# Learning What a DUF4913 Domain Wants from a Small Helical Binder

The target is a DUF4913 domain-containing protein from the bacterium Clavibacter. DUF stands for "domain of unknown function". The binder is an 81-residue minibinder. Both chains are below.

Target sequence: MDDLFVEWVVEHCASVEYVWTEKRPSWCPEWWKHPEAVERLFALWTARTQAYANDEDLAAASSWWVYHWDHHAPILFDSRTGPFRNCNKEARAPVRGRGRAHPLIDATRPPAGWARSAPSQ

Starting binder sequence: MSSAERQRILIELLRQAARRLKAKLAKDGKNLDEAAIEAVVEEVVEEYAKEHGDPDESYLSERFRDLLLYLASQAVERWRQ

The site is mostly helical. On the target, D3, L4, E7, W8 and E11 line one stretch, and F42, W45, T46, R48, T49, Q50, Y52 and A53 line another. M1, D55 and E56 sit in loops. The surface is mixed: greasy and aromatic patches, a few small polar residues, and many acids, with R48 as the basic exception.

The starting binder meets this site with helices 1 and 3. On helix 1, binder L10, I11 and L14 cover target T49 and its neighbours, while R19 and K22 pair with the acids D55 and E56. On helix 3, binder F64, L67 and L71 supply most of the greasy contact.

All the structures here, and every claim about tighter or looser binding, come from a computer model; nothing has been measured at the bench. Each mutation is made on the best design so far and is carried forward only if the result is predicted to bind better.

## 1. A75F

Binder A75 sits on helix 3, where its small side chain makes only faint contact with target Q50. The mutation puts a large aromatic ring there. Is the A75F variant predicted to strengthen or weaken binding to the target?

Neither; predicted binding stays about the same, and the starting design remains the best so far. F75 now rests against Q50, and binder R78 gains a hydrogen bond to that same residue. One possible reading is that a polar glutamine offers an aromatic ring little to gain.

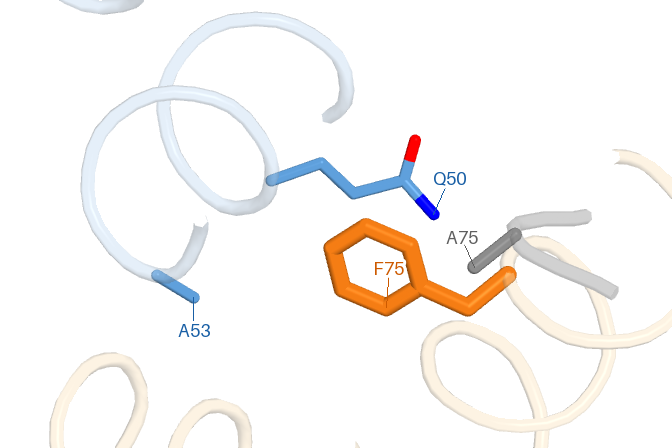
Close-up of A75F, with the old side chain in gray, the new one in orange, and target residues Q50 and A53 in blue. Dashes in these pictures mark polar contacts in a single prediction; the description keeps to bonds found in a majority of the models.

## 2. D66V

Binder D66, also on helix 3, has only a glancing contact with target M1. Valine removes its negative charge and adds a small greasy side chain. Would D66V strengthen how the binder grips the target?

No, predicted binding stays roughly where it was, so the starting design is kept. V66 touches M1 as lightly as D66 did. With so little contact before or after, a small effect is unsurprising.

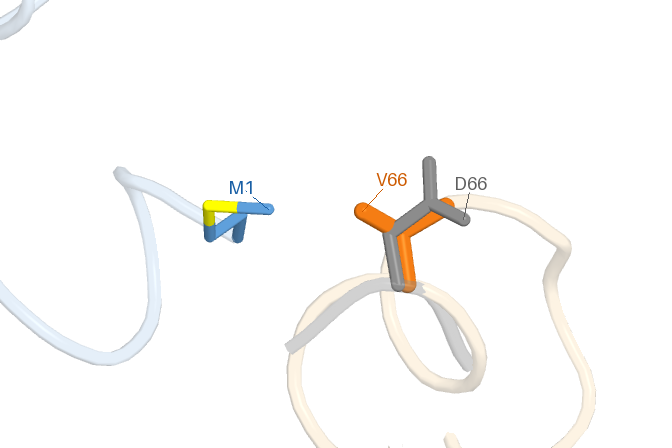
Close-up of D66V, with target residue M1.

## 3. R15Y

Binder R15 is in the middle of helix 1. Its side chain hydrogen-bonds to the backbone of target Y52 and lies along A53 and D55. Tyrosine swaps the positive charge for an aromatic ring. If the R15Y variant were made, would it lose grip on the target?

Yes, its grip is predicted to loosen, and by a wide margin. The starting design stays the best so far. The model no longer settles on a reliable placement for the complex, so there are no new contacts to interpret. The loss of a positive charge beside acidic D55 may contribute, but that is an inference.

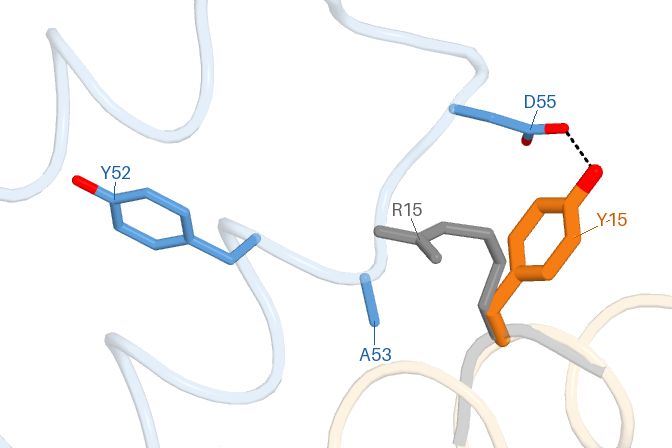
Close-up of R15Y, with target residues Y52, A53 and D55.

## 4. I11M

Binder I11 faces the target from helix 1 and nestles against T49, Y52 and A53. Methionine is also greasy, but longer and unbranched. Where does the I11M variant land relative to the best design so far?

Far below it, according to the prediction, so I11 stays. M11 keeps only Y52. Nearby, binder K22 no longer lies against E56, L71 leaves T49, and Q7 trades its bond to the L4 backbone for one to T49. R15 does gain a hydrogen bond to the backbone of A53. Since both side chains are greasy, shape is the likelier culprit than polarity.

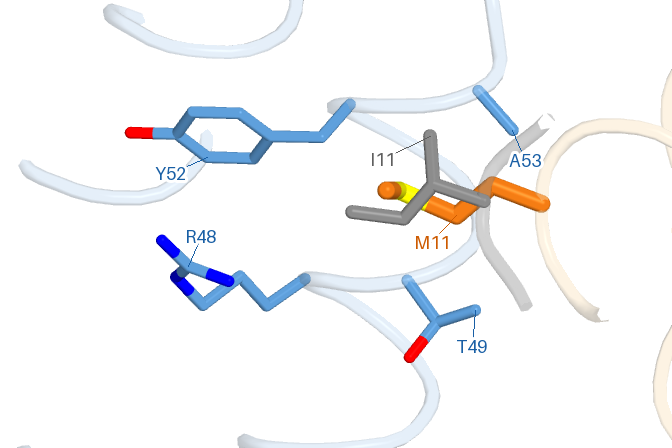
Close-up of I11M, with target residues R48, T49, Y52 and A53.

## 5. L71G

Binder L71 on helix 3 covers target T46 and T49, and its backbone hydrogen-bonds to Q50. Glycine strips away the side chain. With L71G, is binding to the target tightened or loosened?

Loosened, by the look of the prediction, and heavily. The starting design is kept. The backbone bond to Q50 survives, but the contacts with T46 and T49 disappear. Binder L67 picks up L4 and Y70 picks up T46, apparently without making up the loss. The likely reason is the missing side chain, though glycine can also make a helix more flexible.

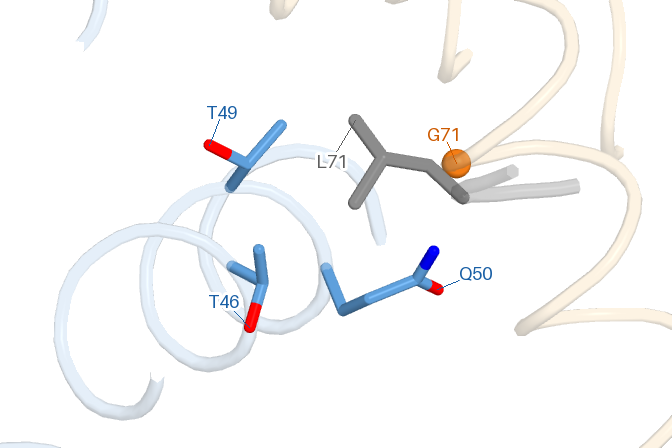
Close-up of L71G, with target residues T46, T49 and Q50.

## 6. L60M

Binder L60 is on helix 3 but has no steady contact with the target. Methionine is a similar-sized greasy replacement. Is the L60M variant predicted to strengthen or weaken binding to the target?

Neither; the prediction barely moves, and the starting design remains the best so far. M60 does not reach the target either. A conservative swap away from the contact surface gives little reason to expect a change.

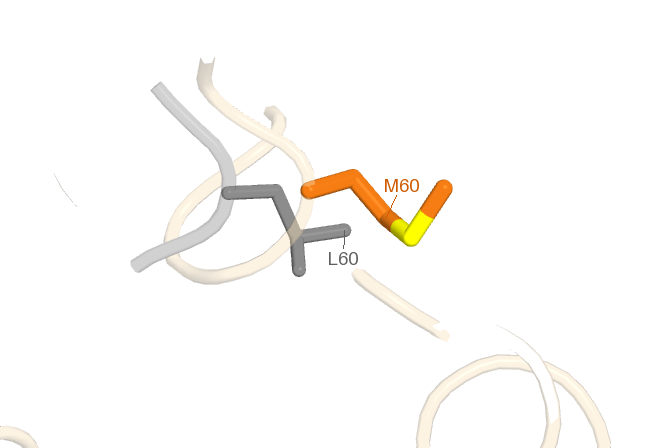
Close-up of L60M, where no target residue is close enough to be drawn.

## 7. L71I

This mutation returns to binder L71, with its contacts to target T46 and T49 and its backbone bond to Q50. Isoleucine keeps the greasy character but moves the branch point. Would L71I strengthen how the binder grips the target?

No, binding is predicted to hold about level, and L71 is kept. I71 still covers T46 and T49 and now also rests against Q50, though the backbone bond is no longer seen. Binder I11 loses its contact with T49. Keeping a side chain over the two threonines may be what spares this variant the fate of L71G.

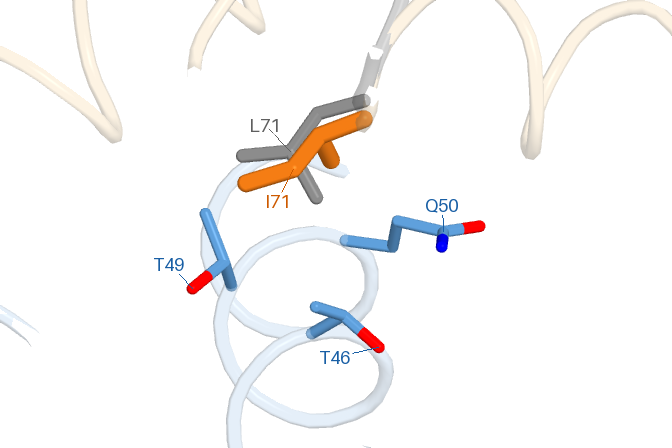
Close-up of L71I, with target residues T46, T49 and Q50.

## 8. S58E

Binder S58 lies near the start of helix 3 and has no steady contact with the target. Glutamate brings a longer side chain and a negative charge. If the S58E variant were made, would it lose grip on the target?

No, its grip is predicted to tighten. S58E is carried forward and becomes the best design so far. E58 itself still touches nothing on the target. The new contacts are elsewhere: binder R6 forms a salt bridge with E7, and Y59 rests against L4. These may help, but the contacts do not show how residue 58 would bring them about.

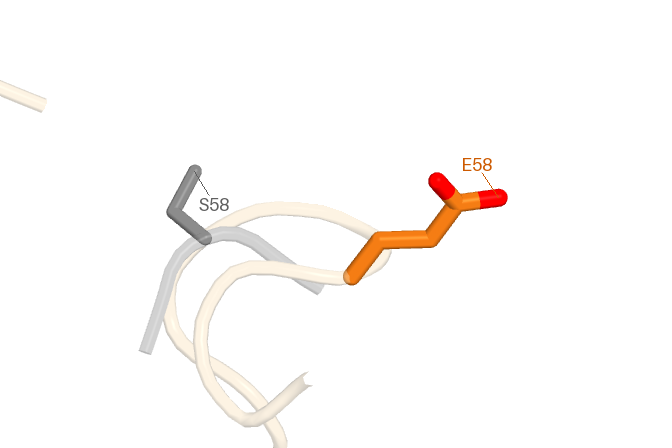
Close-up of S58E, with the old binder laid onto the new pose and no target residue close enough to be drawn.

## 9. D66E

In the S58E design, binder D66 on helix 3 has no steady target contact. Glutamate keeps the negative charge and lengthens the side chain. Where does the D66E variant land relative to the best design so far?

On par, by prediction, so D66 is kept. E66 finds no steady contact either. With the charge unchanged and no target residue engaged, there is little to drive a difference.

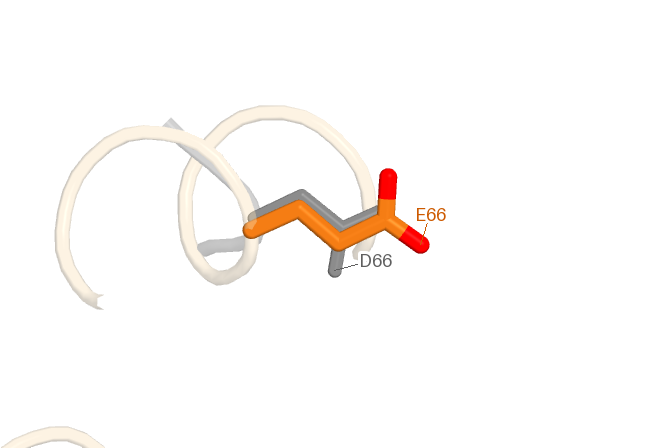
Close-up of D66E, where no target residue is close enough to be drawn.

## 10. Q7F

Binder Q7 is near the start of helix 1. Its side chain hydrogen-bonds to the backbone of target L4 and to W45. Phenylalanine is larger, aromatic and unable to make such bonds from its side chain. With Q7F, is binding to the target tightened or loosened?

Loosened, by the look of the prediction, and severely. Q7 stays. F7 rests against T49 instead, and both hydrogen bonds are gone. Binder R6 switches its salt bridge from E7 to D3, and Y59 leaves L4. F64 gains M1 and Y70 gains F42, yet the prediction still falls. A bulky greasy ring seems a poor replacement for a polar side chain here.

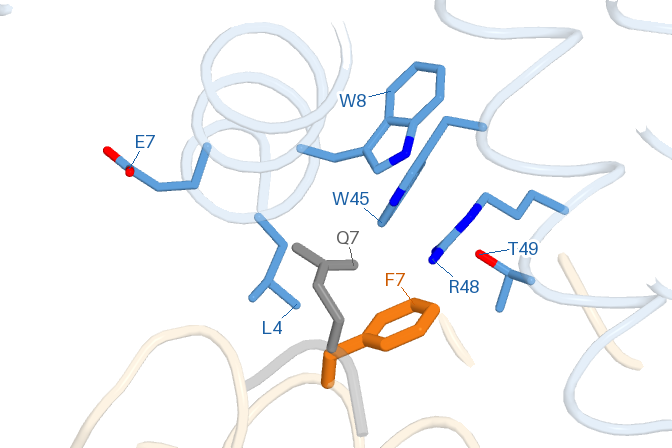
Close-up of Q7F, with target residues L4, E7, W8, W45, R48 and T49.

## 11. L67A

Binder L67 on helix 3 lies against target W45 in the best design so far. Alanine cuts its side chain down to a stub. Is the L67A variant predicted to strengthen or weaken binding to the target?

It is predicted to strengthen it. L67A joins S58E, and the pair becomes the best design so far. A67 now touches M1 rather than W45. Binder Y70 reaches M1 and F42, and R63 lies against D3, while Y59 loses L4. A plausible reading is that the smaller residue makes room for its neighbours to settle closer.

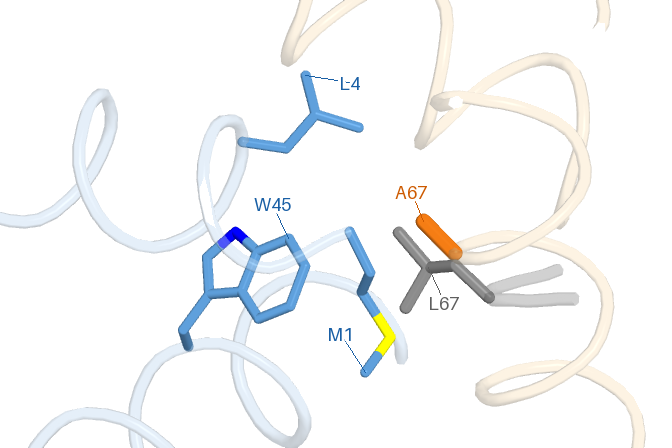
Close-up of L67A, with target residues M1, L4 and W45.

## 12. Q7D

Back at binder position 7, Q7 hydrogen-bonds to the L4 backbone and to W45, and also rests against W8. Aspartate is shorter and negatively charged. Would Q7D strengthen how the binder grips the target?

No, predicted binding stays roughly where it was, and Q7 is kept. D7 gives up all three of those contacts but forms a salt bridge with R48, the site's one basic residue. That charge pairing may offset the losses, which would explain why this variant fares so much better than Q7F.

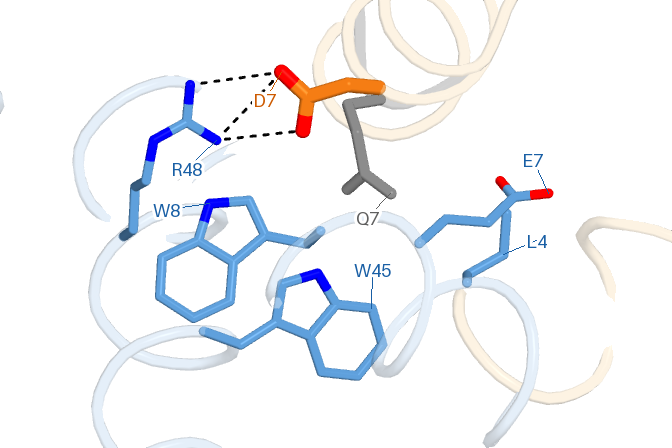
Close-up of Q7D, with target residues L4, E7, W8, W45 and R48.

## 13. R63K

Binder R63 on helix 3 lies against target D3 and forms salt bridges with D3 and E7. Lysine keeps the positive charge. If the R63K variant were made, would it lose grip on the target?

No, its grip is predicted to stay the same, and R63 remains in place. K63 holds on to D3 but no longer pairs with E7. Retaining the charge beside an acid may be enough.

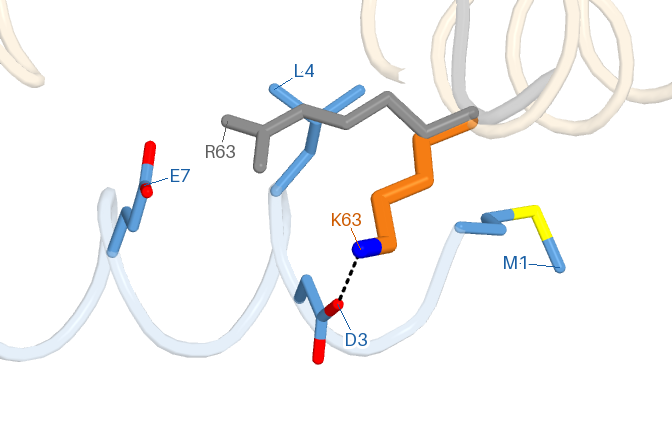
Close-up of R63K, with target residues M1, D3, L4 and E7.

## 14. R63G

Glycine goes further, removing the whole side chain of binder R63 along with its links to D3 and E7. Where does the R63G variant land relative to the best design so far?

On par again, as far as the model can tell, so R63 is kept. G63 makes a backbone-to-backbone hydrogen bond with M1. Losing both salt bridges without a predicted penalty suggests that they add little to the overall grip.

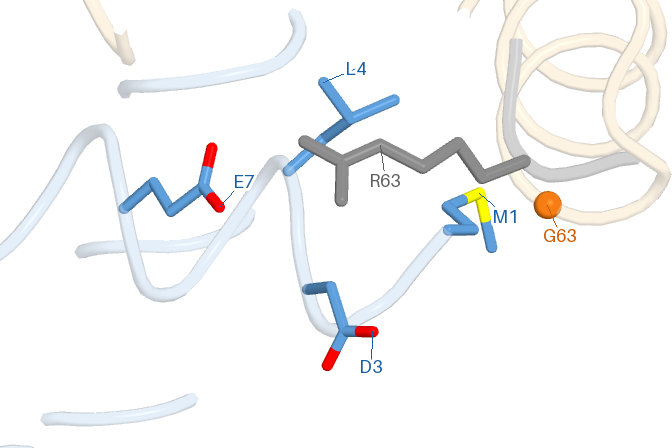
Close-up of R63G, with target residues M1, D3, L4 and E7.

## 15. R19K

Binder R19, on helix 1, forms a salt bridge with target D55. Lysine carries the same charge on a different side chain. With R19K, is binding to the target tightened or loosened?

Seemingly neither in the prediction, and R19 is kept. K19 forms the same salt bridge with D55. Like charge replaces like, and the contact is preserved.

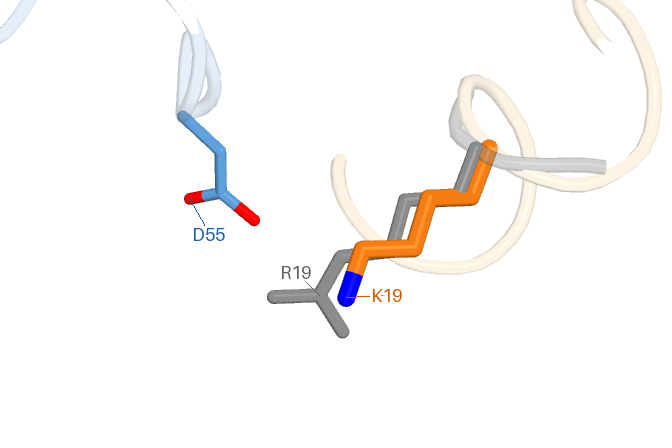
Close-up of R19K, with target residue D55.

## 16. L14T

Binder L14 on helix 1 covers target T49, Q50 and A53. Threonine is smaller and partly polar. Is the L14T variant predicted to strengthen or weaken binding to the target?

Neither; predicted binding is about the same, and L14 stays. T14 touches only A53, while binder L71 gains contact with Q50. The small, polar T49 and Q50 may not depend on a large greasy partner at this position.

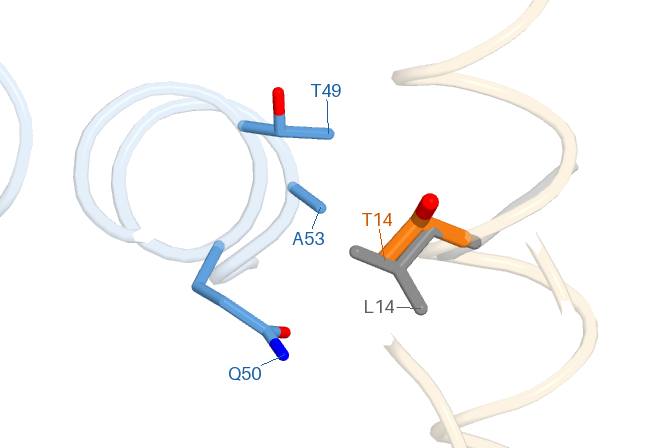
Close-up of L14T, with target residues T49, Q50 and A53.

## 17. R63E

This mutation reverses the charge of binder R63, which pairs with target D3 and E7. Would R63E strengthen how the binder grips the target?

No, the prediction stays level, and R63 is kept. E63 sits uncomfortably near D3, a like charge, but its side chain hydrogen-bonds to the backbones of M1, D3 and L4. Its own backbone also bonds to that of M1. These new bonds may offset the repulsion.

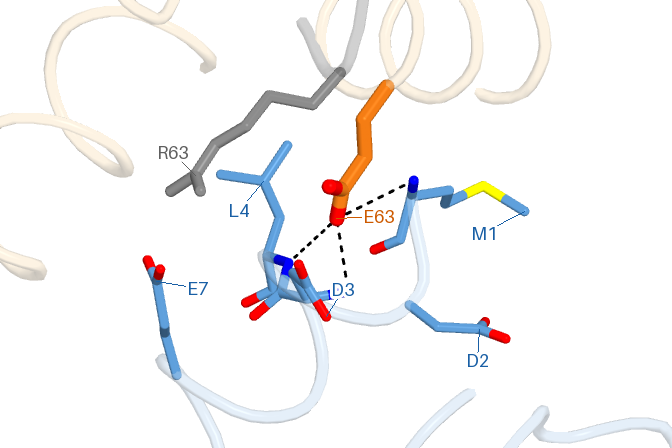
Close-up of R63E, with target residues M1, D2, D3, L4 and E7.

## 18. R19E

Here the charge of binder R19, the partner of target D55, is reversed. If the R19E variant were made, would it lose grip on the target?

No, its grip is predicted to stay about the same, though R19 is kept. E19 has no steady contact with the target, and binder R15 loses its hydrogen bond to the Y52 backbone. The salt bridge with D55 therefore looks dispensable in the model, perhaps because it lies at the edge of a larger interface.

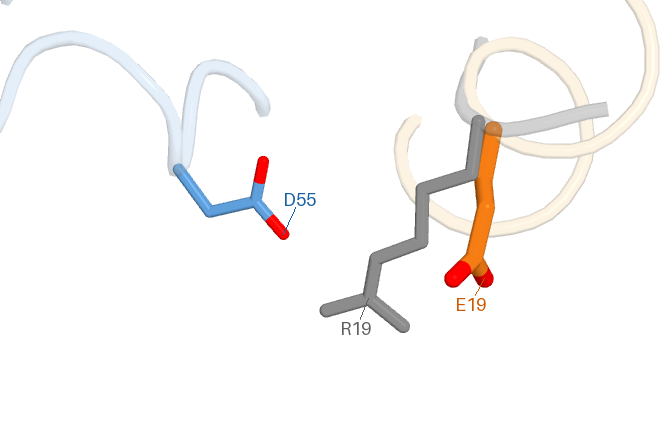
Close-up of R19E, with target residue D55.

## 19. L71E

Binder L71 still covers target T46 and T49, with its backbone bonded to Q50. Glutamate replaces the greasy side chain with a charged one. Where does the L71E variant land relative to the best design so far?

On par, by prediction, so L71 is kept. E71 maintains all of those contacts and adds a side-chain hydrogen bond to Q50. Binder R78 also gains a bond to Q50, while Q74 loses one. The polar surroundings may explain why a charged side chain is tolerated.

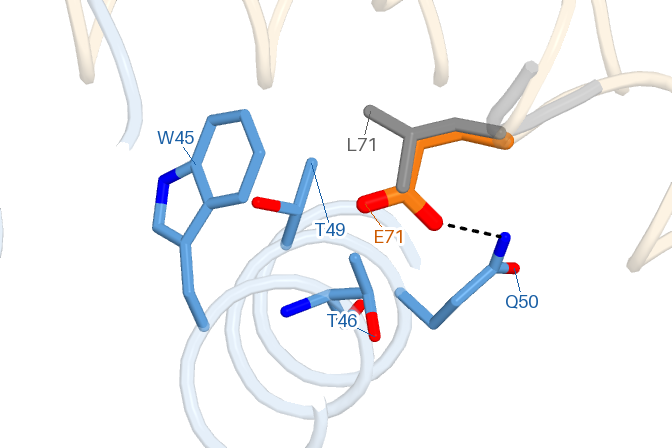
Close-up of L71E, with target residues W45, T46, T49 and Q50.

## The final design

The best design overall carries two mutations, S58E and L67A, and is predicted to bind far better than the starting binder.

Final binder sequence: MSSAERQRILIELLRQAARRLKAKLAKDGKNLDEAAIEAVVEEVVEEYAKEHGDPDEEYLSERFRDALLYLASQAVERWRQ

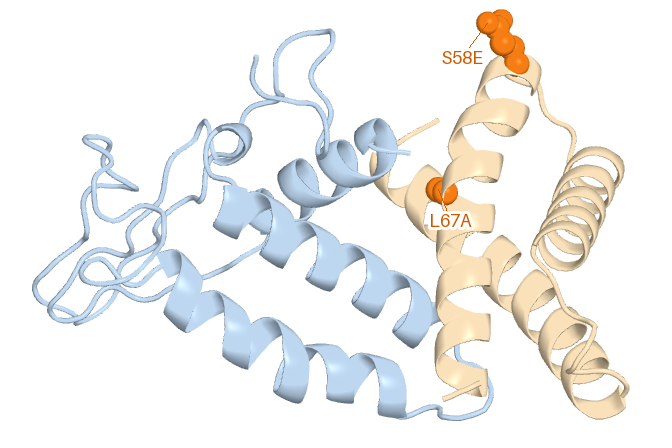
The whole final complex, with the target in pale blue, the binder in pale orange, and the side chains that differ from the start as orange spheres.

## What this target wants from a binder

The predictions favor a helix 1 that keeps I11 and R15. I11 fits against T49, Y52 and A53, and even another greasy residue, methionine, costs a great deal. R15 lies by Y52, A53 and D55, and tyrosine is a poor stand-in. Only one replacement was tried at each, so other side chains remain open questions. Position 7 favors something polar: glutamine and aspartate fare alike, while phenylalanine does badly.

On helix 3, position 71 needs a side chain over T46 and T49. Leucine, isoleucine and glutamate all serve, so greasiness is not essential, but glycine is best avoided. At position 67, small alanine is predicted to beat leucine, perhaps by giving Y70 better access to M1 and F42. Glutamate at position 58 also helps in the model, for reasons its own contacts do not reveal.

The acids on this target invite positive charges, but a visible salt bridge is not proof of a vital one. Position 63 tolerates lysine, glycine and glutamate, and position 19 tolerates lysine and glutamate, all with little predicted change. Position 14 accepts threonine as well. The predictions favor protecting the close fit around I11, R15 and the side chain at 71 first, avoiding a bulky ring at position 7, and treating positions 14, 19 and 63 as places with room to vary, one change at a time.